# A nanobody against an FeS cluster biogenesis domain-containing protein

The surface this nanobody covers spans a helix, neighbouring strands and a loop of a bacterial FeS cluster biogenesis domain-containing protein. All structures and binding outcomes here are computer predictions, and none has been measured.

Target sequence: MVTITSKAASELRDIAAGENRQIVSLRIAAVRTHCMGGRGYTYRVEFEDSPAANDEISEHNGIKVYVDPASARYLKGAELDYIEALAETGFKINNPNVIAKCPCGHHDIFE

Starting nanobody: QVQLVESGGGLVQAGGSLRLSCVVSGSVDSILRMGWYRQAPGKQRELVAAIGSEGGTRYVDSVKGRFTISKDNAKKTVYLQMNSLKPEDTADYFCNLLPSLSTPNSVWGQGTQVTVSS

Structure prediction before any mutation:
């Protein structure tokens, strides 16, 4: 399943508090792009209060995560982290299922 | 494409005040959080204050009670009111915009220098 680092969980709770959310719940999806004829994927991370039917549901560090069946195989063992580096700040998915990047450098390829 | 332009930095005596402004220009689909970060020479950039889309605020402990973050949605501007300034507050101050949870593609301004003399 998808895990959430302590740093990411802390940041999510801070953001959720500013949005008046008591329970922090996320949908995480692997989303096809046009890169490599549809072989390149990006991620969507959004607050979502309720699971859909057949979601894989997990909870890590007090954060519930909903993953639809189509995304689940691509996200197995993935980790949501929060990065605070000079070049890059924000939420990032660290995904062990990635075998390559698209030539554009922005999209993940699974096989 | 979105850009952030900071202003309001300068040299000030300890105990003084400054007000920083950060103007958001260009097109942005959403703003989840805006914040002020600072970086002193030889140190890593650290969060100073943040303000969420619903107005919730957060401060690092060292500035609580002295600094106030605010926003004006009509002007697309975020402010940092800095009172009771200390030499330890000397740093480059950077505005940051976090548009969503989906990617680490936050936007940074170029920074504005704040120097507090003792």

Numbering runs sequentially along each chain, without an antibody scheme. Each variant mutates the nanobody and is compared with the current lead, initially the starting design.

## P104L

Pro104 in CDR3 rests against target Glu88, Gly90, Phe91 and Lys92. Is the predicted effect of P104L enhancing, neutral or detrimental?

Neutral, so it is not kept. Leucine reaches target Ile83 and forms a backbone hydrogen bond with Phe91, but binder Ser102 loses its bond to target Val45. The changes may cancel.

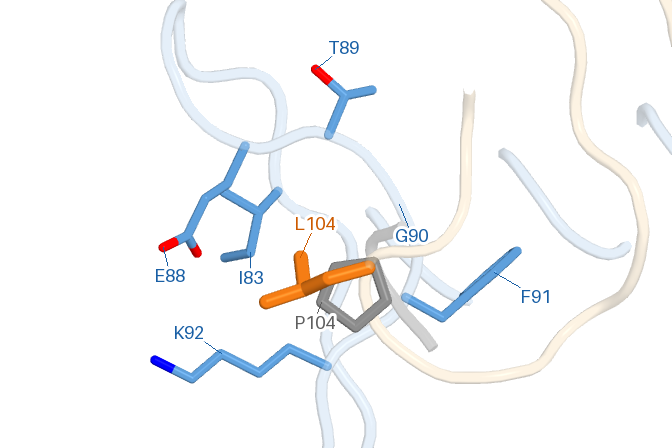
P104L beside target Ile83 and Glu88 to Lys92, with the old side chain gray, the new one orange and the target's residues blue. These views use one predicted model apiece and draw its polar contacts as dashes; some don't hold up in repeat predictions, and the text doesn't count them.

## L101F

Leu101 in CDR3 nestles among target Leu12, Val45, Glu46, Phe47 and Phe91. Does L101F strengthen or weaken the modelled complex?

It weakens it and is dropped. Phenylalanine trades target Glu46 for Ile15, and binder Ser102 loses its hydrogen bond. The ring probably fits this largely hydrophobic pocket less well.

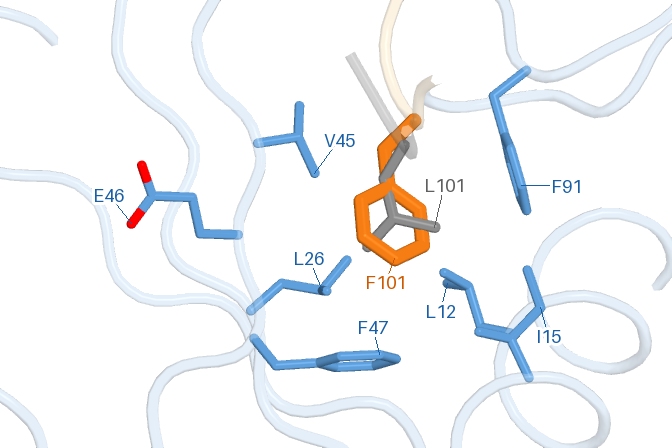
L101F among target Leu12, Ile15, Val45, Phe47 and Phe91.

## G52T

Gly52 in CDR2 has no lasting contact with the target. Does G52T improve or worsen predicted binding?

It improves it, and becomes the current lead. Threonine touches target Gly18 and Glu19 and hydrogen-bonds to both, while the backbone of binder Glu54 also bonds to Glu19. A small hydroxyl-bearing side chain seems to suit this end of the helix.

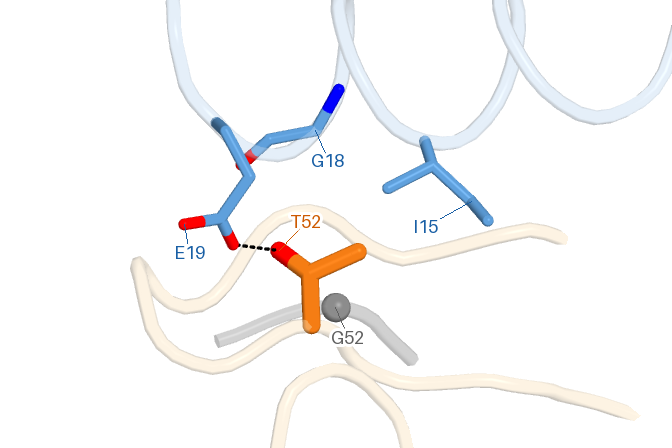
G52T near target Ile15, Gly18 and Glu19.

## G56D

Gly56 in CDR2 makes a backbone hydrogen bond with target Gly18. What is the expected binding consequence of G56D?

Greatly reduced binding, so glycine stays. No reliable complex emerges, leaving no contacts to inspect. A side chain may crowd this close approach or strain the loop.

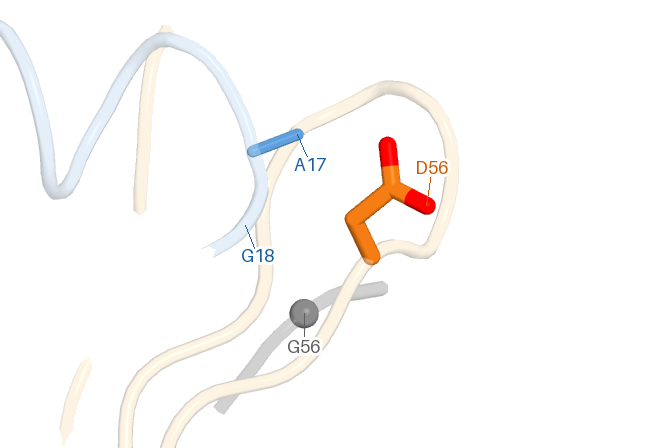
G56D beside target Ala17 and Gly18.

## T52P

Thr52 touches and hydrogen-bonds to target Gly18 and Glu19. Is predicted binding impaired by T52P?

Yes, severely, and the variant is discarded. Its placement on the target is uncertain. Proline lacks the hydroxyl and restricts the backbone, either of which could unsettle CDR2.

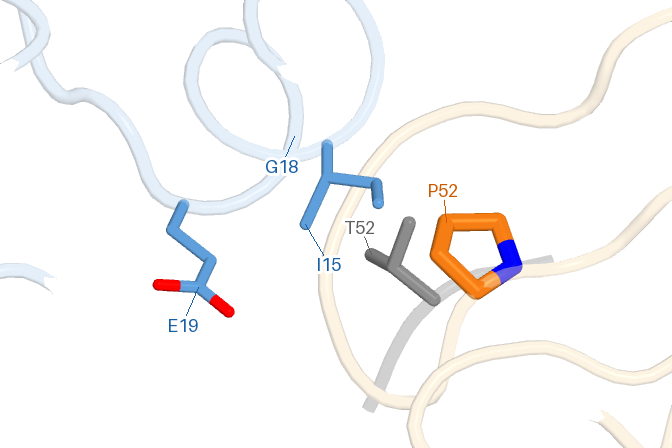
T52P near target Ile15, Gly18 and Glu19.

## T103G

Thr103 in CDR3 hydrogen-bonds to target Phe91, backbone to backbone. How would you classify the effect of T103G on predicted affinity?

Enhancing, so it joins G52T in the current lead. The bond survives. Binder Asn105 gains a backbone bond with target Thr89 and binder Pro104 meets target Gly90, although binder Leu98 loses touch with Phe91. Glycine may let CDR3 settle more closely along the target.

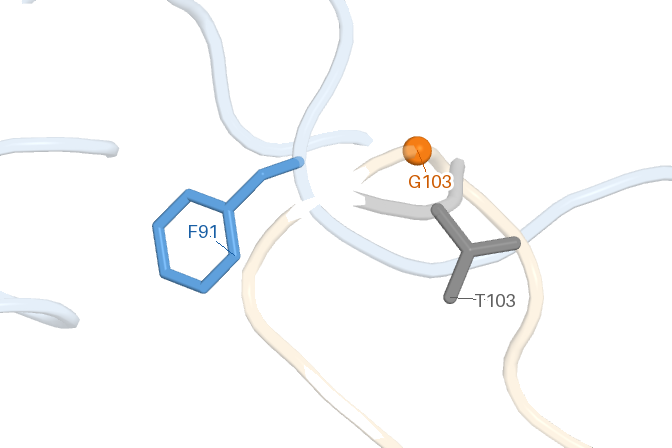
T103G beside target Phe91.

## L101W

Leu101 still fills the pocket of target Leu12, Val45, Glu46, Phe47 and Phe91. Does L101W make the modelled complex stronger or weaker?

Much weaker, and leucine stays. No dependable binding arrangement is found. Tryptophan is bulkier than phenylalanine and does more harm, suggesting a pocket with little spare room.

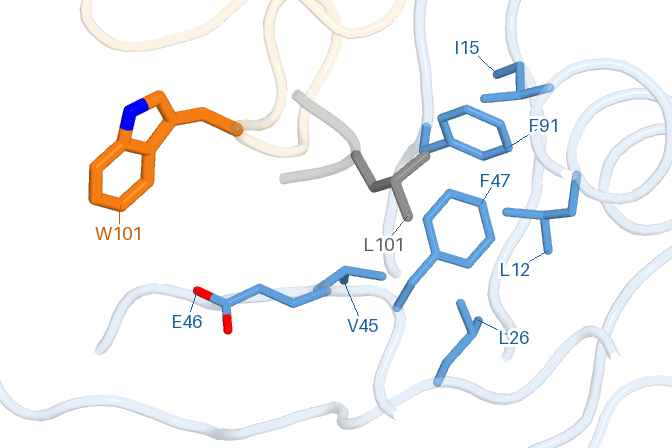
L101W laid onto the earlier design's pose, among target Leu12, Ile15, Val45, Phe47 and Phe91.

## R58K

Arg58 in CDR2 forms salt bridges with target Glu11 and Asp14 and leans on the latter. Can you tell whether R58K improves or worsens predicted binding?

Neither; it looks neutral and is not adopted. Lysine gives up Glu11 but keeps both the bridge and the packing with Asp14, which apparently suffices.

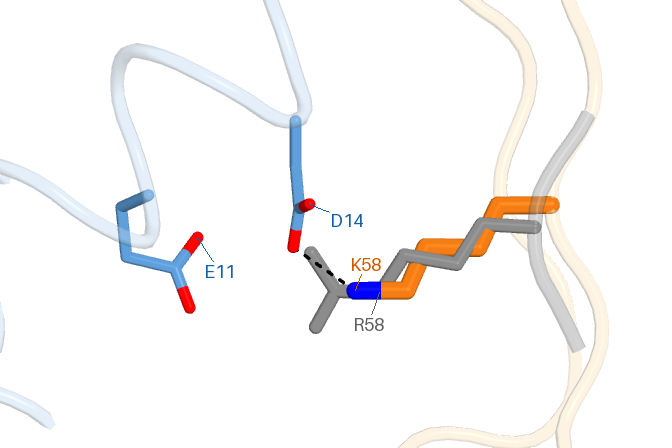
R58K facing target Glu11 and Asp14.

## S53Y

Ser53 in CDR2 hydrogen-bonds to target Glu19 through both backbone and side chain. How would you summarise the predicted consequence of S53Y?

Essentially unaltered binding, so the current lead stands. Tyrosine keeps only the backbone bond, suggesting that the serine hydroxyl is dispensable.

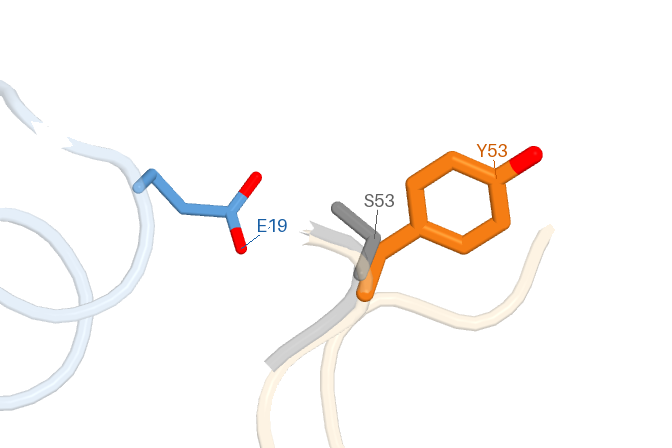
S53Y beside target Glu19.

## T52G

Thr52 still engages target Gly18 and Glu19, now in a design carrying T103G. Does the reversion T52G impair predicted binding?

Yes, and threonine stays. Glycine only grazes Gly18. Binder Glu54 loses its backbone bond to target Glu19, and binder Arg58 its bridge to target Glu11. Threonine probably helps position the whole loop.

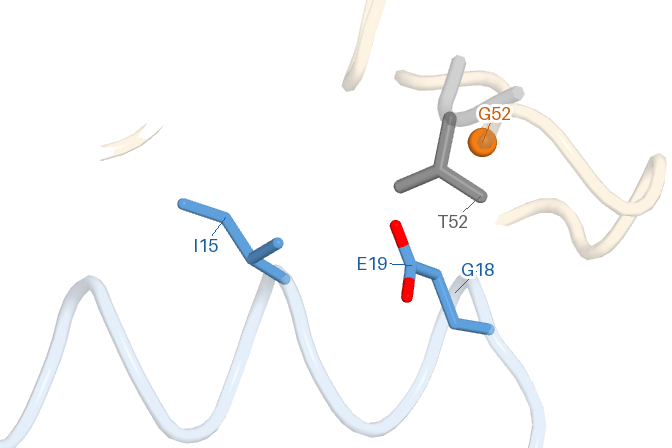
T52G near target Ile15, Gly18 and Glu19.

## R33I

Arg33 in CDR1 forms a salt bridge with target Glu11 and a hydrogen bond with target Tyr82. Is R33I predicted to be enhancing, neutral or detrimental?

Strongly detrimental, and it is rejected. The complex cannot be modelled with confidence. Short, nonpolar isoleucine can supply neither interaction, which is the likely cause.

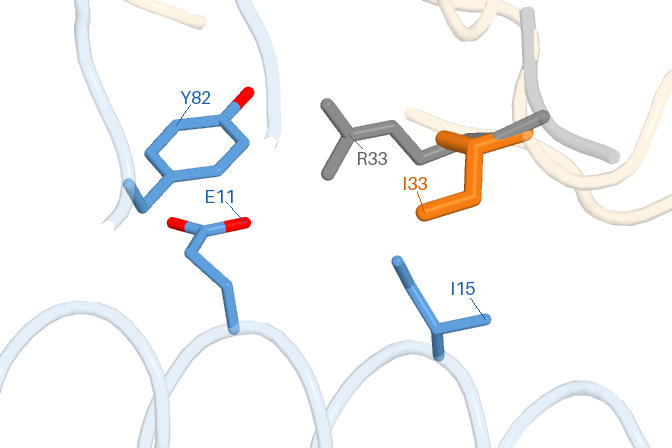
R33I laid onto the earlier design's pose, near target Glu11, Ile15 and Tyr82.

## S106G

Ser106 in CDR3 lies against target Thr89, bonding to its backbone through both backbone and side chain. Does S106G strengthen or weaken the predicted complex?

It strengthens it, and the current lead now carries G52T, T103G and S106G. Glycine keeps only the backbone bond, but the framework gains hydrogen bonds: binder Tyr37 to target Glu84, and binder Trp108 to the backbone of target Ala85. Removing the side chain may let this target loop draw closer.

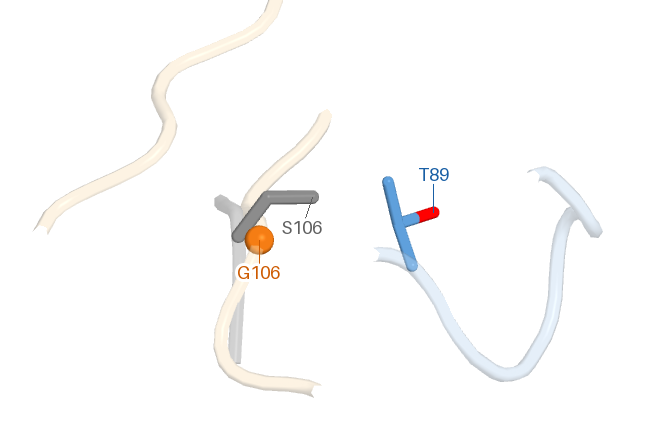
S106G beside target Thr89.

## R58S

Arg58 pairs with the acidic target residues Glu11 and Asp14. What does R58S do to expected binding?

It worsens it and is set aside. Serine makes no sustained target contact. Since lysine is tolerated, the position appears to need a long, positively charged side chain.

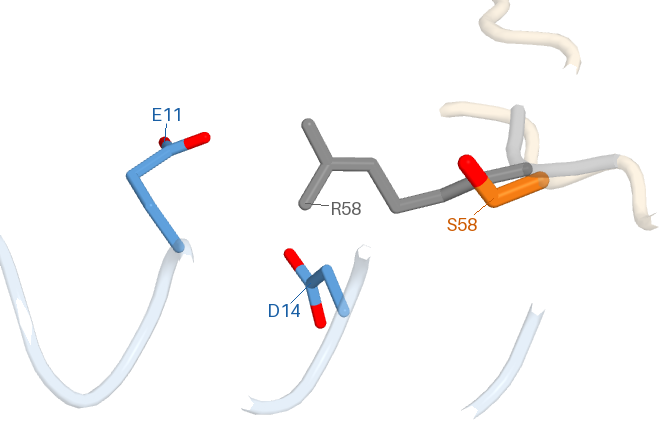
R58S facing target Glu11 and Asp14.

## T52G alongside S106G

Thr52 retains its bonds to target Gly18 and Glu19. With both CDR3 glycines present, what is the predicted consequence of T52G?

Sharply reduced binding, so threonine remains. Glycine has no stable target contact, and binder Ser53 and Glu54 lose their backbone bonds to Glu19. The CDR3 gains evidently do not replace this anchor, though the contacts do not settle why the penalty is larger here.

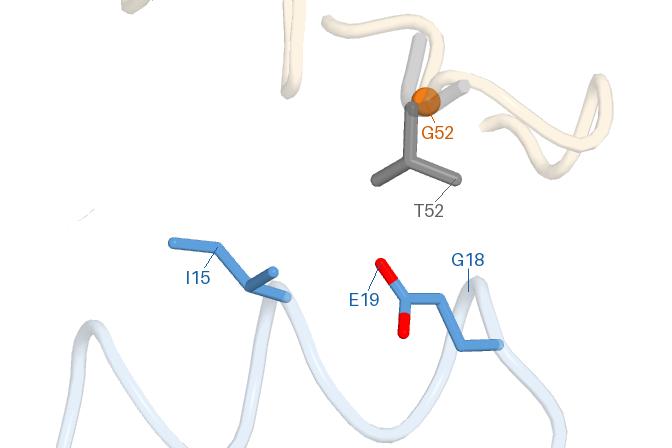
T52G with target Ile15, Gly18 and Glu19.

## L32N

Leu32 in CDR1 sits against target Ile15 and Glu19. Is modelled binding impaired by L32N?

Yes, heavily, and leucine is retained. The variant finds no convincing position on the target. A polar amide is probably a poor cover for hydrophobic Ile15.

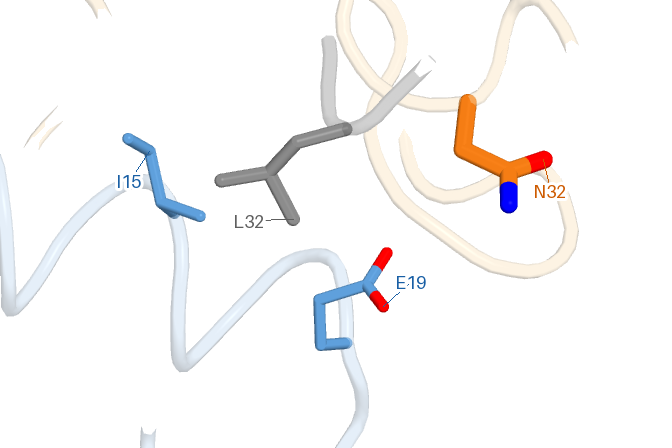
L32N laid onto the earlier design's pose, beside target Ile15 and Glu19.

## S102A

Ser102 in CDR3 hydrogen-bonds to the backbone of target Val45. How would you classify the predicted effect of S102A?

Highly detrimental, so it is dropped. Alanine merely touches Val45; binder Leu32 also loses target Glu19, and binder Trp108 its bond to target Ala85. The hydroxyl likely steadies CDR3, though P104L loses the same bond without harm, so that bond may not be the whole explanation.

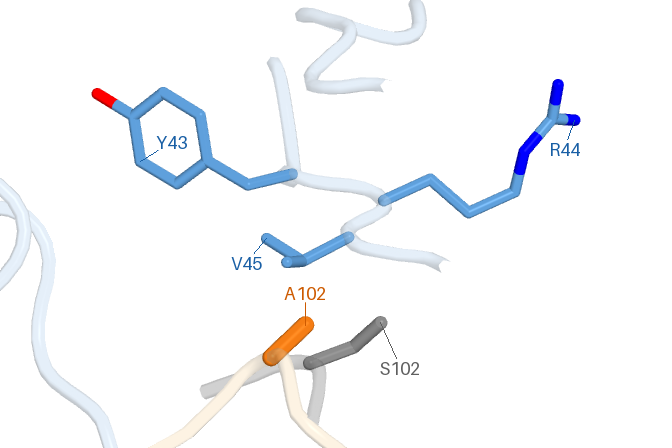
S102A beside target Tyr43, Arg44 and Val45.

## G56V

Gly56 still bonds backbone to backbone with target Gly18. Is G56V expected to strengthen or weaken the complex?

It weakens it greatly and is rejected. Valine presses against Gly18 without the hydrogen bond, and binder Thr52 and Leu32 lose target Glu19. With aspartate also failing, the likely problem is having a side chain here at all.

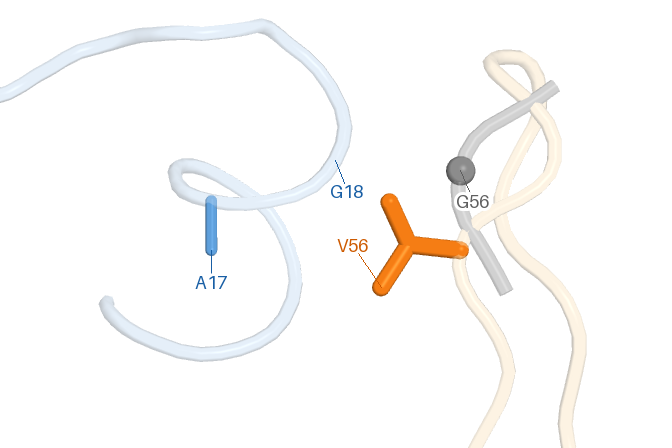
G56V beside target Ala17 and Gly18.

## P104Q

Pro104 now lies against target Glu88, Gly90 and Lys92. Does P104Q improve or worsen predicted binding?

It worsens it, and proline stays. Glutamine just brushes target Thr89, while binder Gly103 and Asn105 lose their backbone bonds to target Phe91 and Thr89. Because leucine is tolerated in the starting design, nonpolar packing may matter more than proline's rigidity.

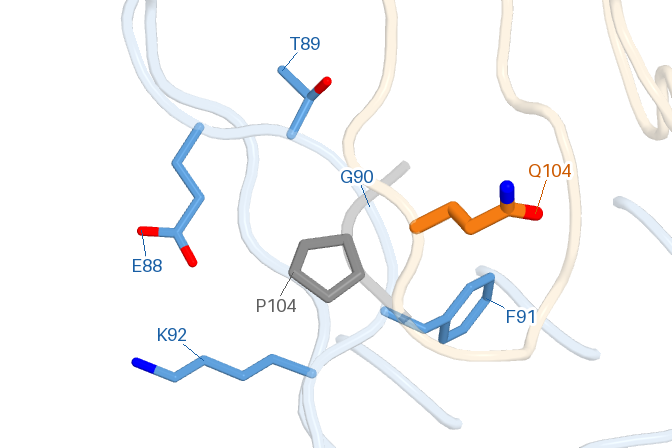
P104Q beside target Glu88 to Lys92.

## What this target wants from a binder

The best design carries G52T, T103G and S106G. It is predicted to bind far better than the starting nanobody, with a confidently modelled interface.

Final nanobody: QVQLVESGGGLVQAGGSLRLSCVVSGSVDSILRMGWYRQAPGKQRELVAAITSEGGTRYVDSVKGRFTISKDNAKKTVYLQMNSLKPEDTADYFCNLLPSLSGPNGVWGQGTQVTVSS

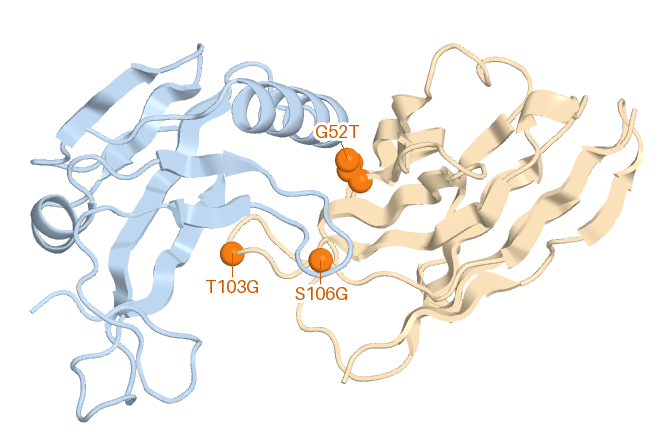
The whole final complex, with the target pale blue, the nanobody pale orange and side chains that differ from the start as orange spheres.

Along the target's helix, the predictions favor positive charge opposite Glu11 and Asp14, supplied by binder Arg33 and by arginine or lysine at 58. They also favor hydrophobic Leu32 over target Ile15. At the helix's end, they favor binder Thr52 to hydrogen-bond with target Gly18 and Glu19, and Gly56 for a close backbone approach. Position 53 tolerates serine or tyrosine.

In CDR3, they favor Leu101 in the target's hydrophobic pocket, the Ser102 hydroxyl beside the backbone of target Val45, and a nonpolar residue at 104. Glycines at 103 and 106 keep the backbone bonds to target Phe91 and Thr89 and appear to allow a closer fit.

The predictions argue against aromatic bulk at binder position 101, side chains at 56, glycine or proline at 52, polar amides at 32 or 104, and removing the Ser102 hydroxyl or the positive charge at 33 or 58.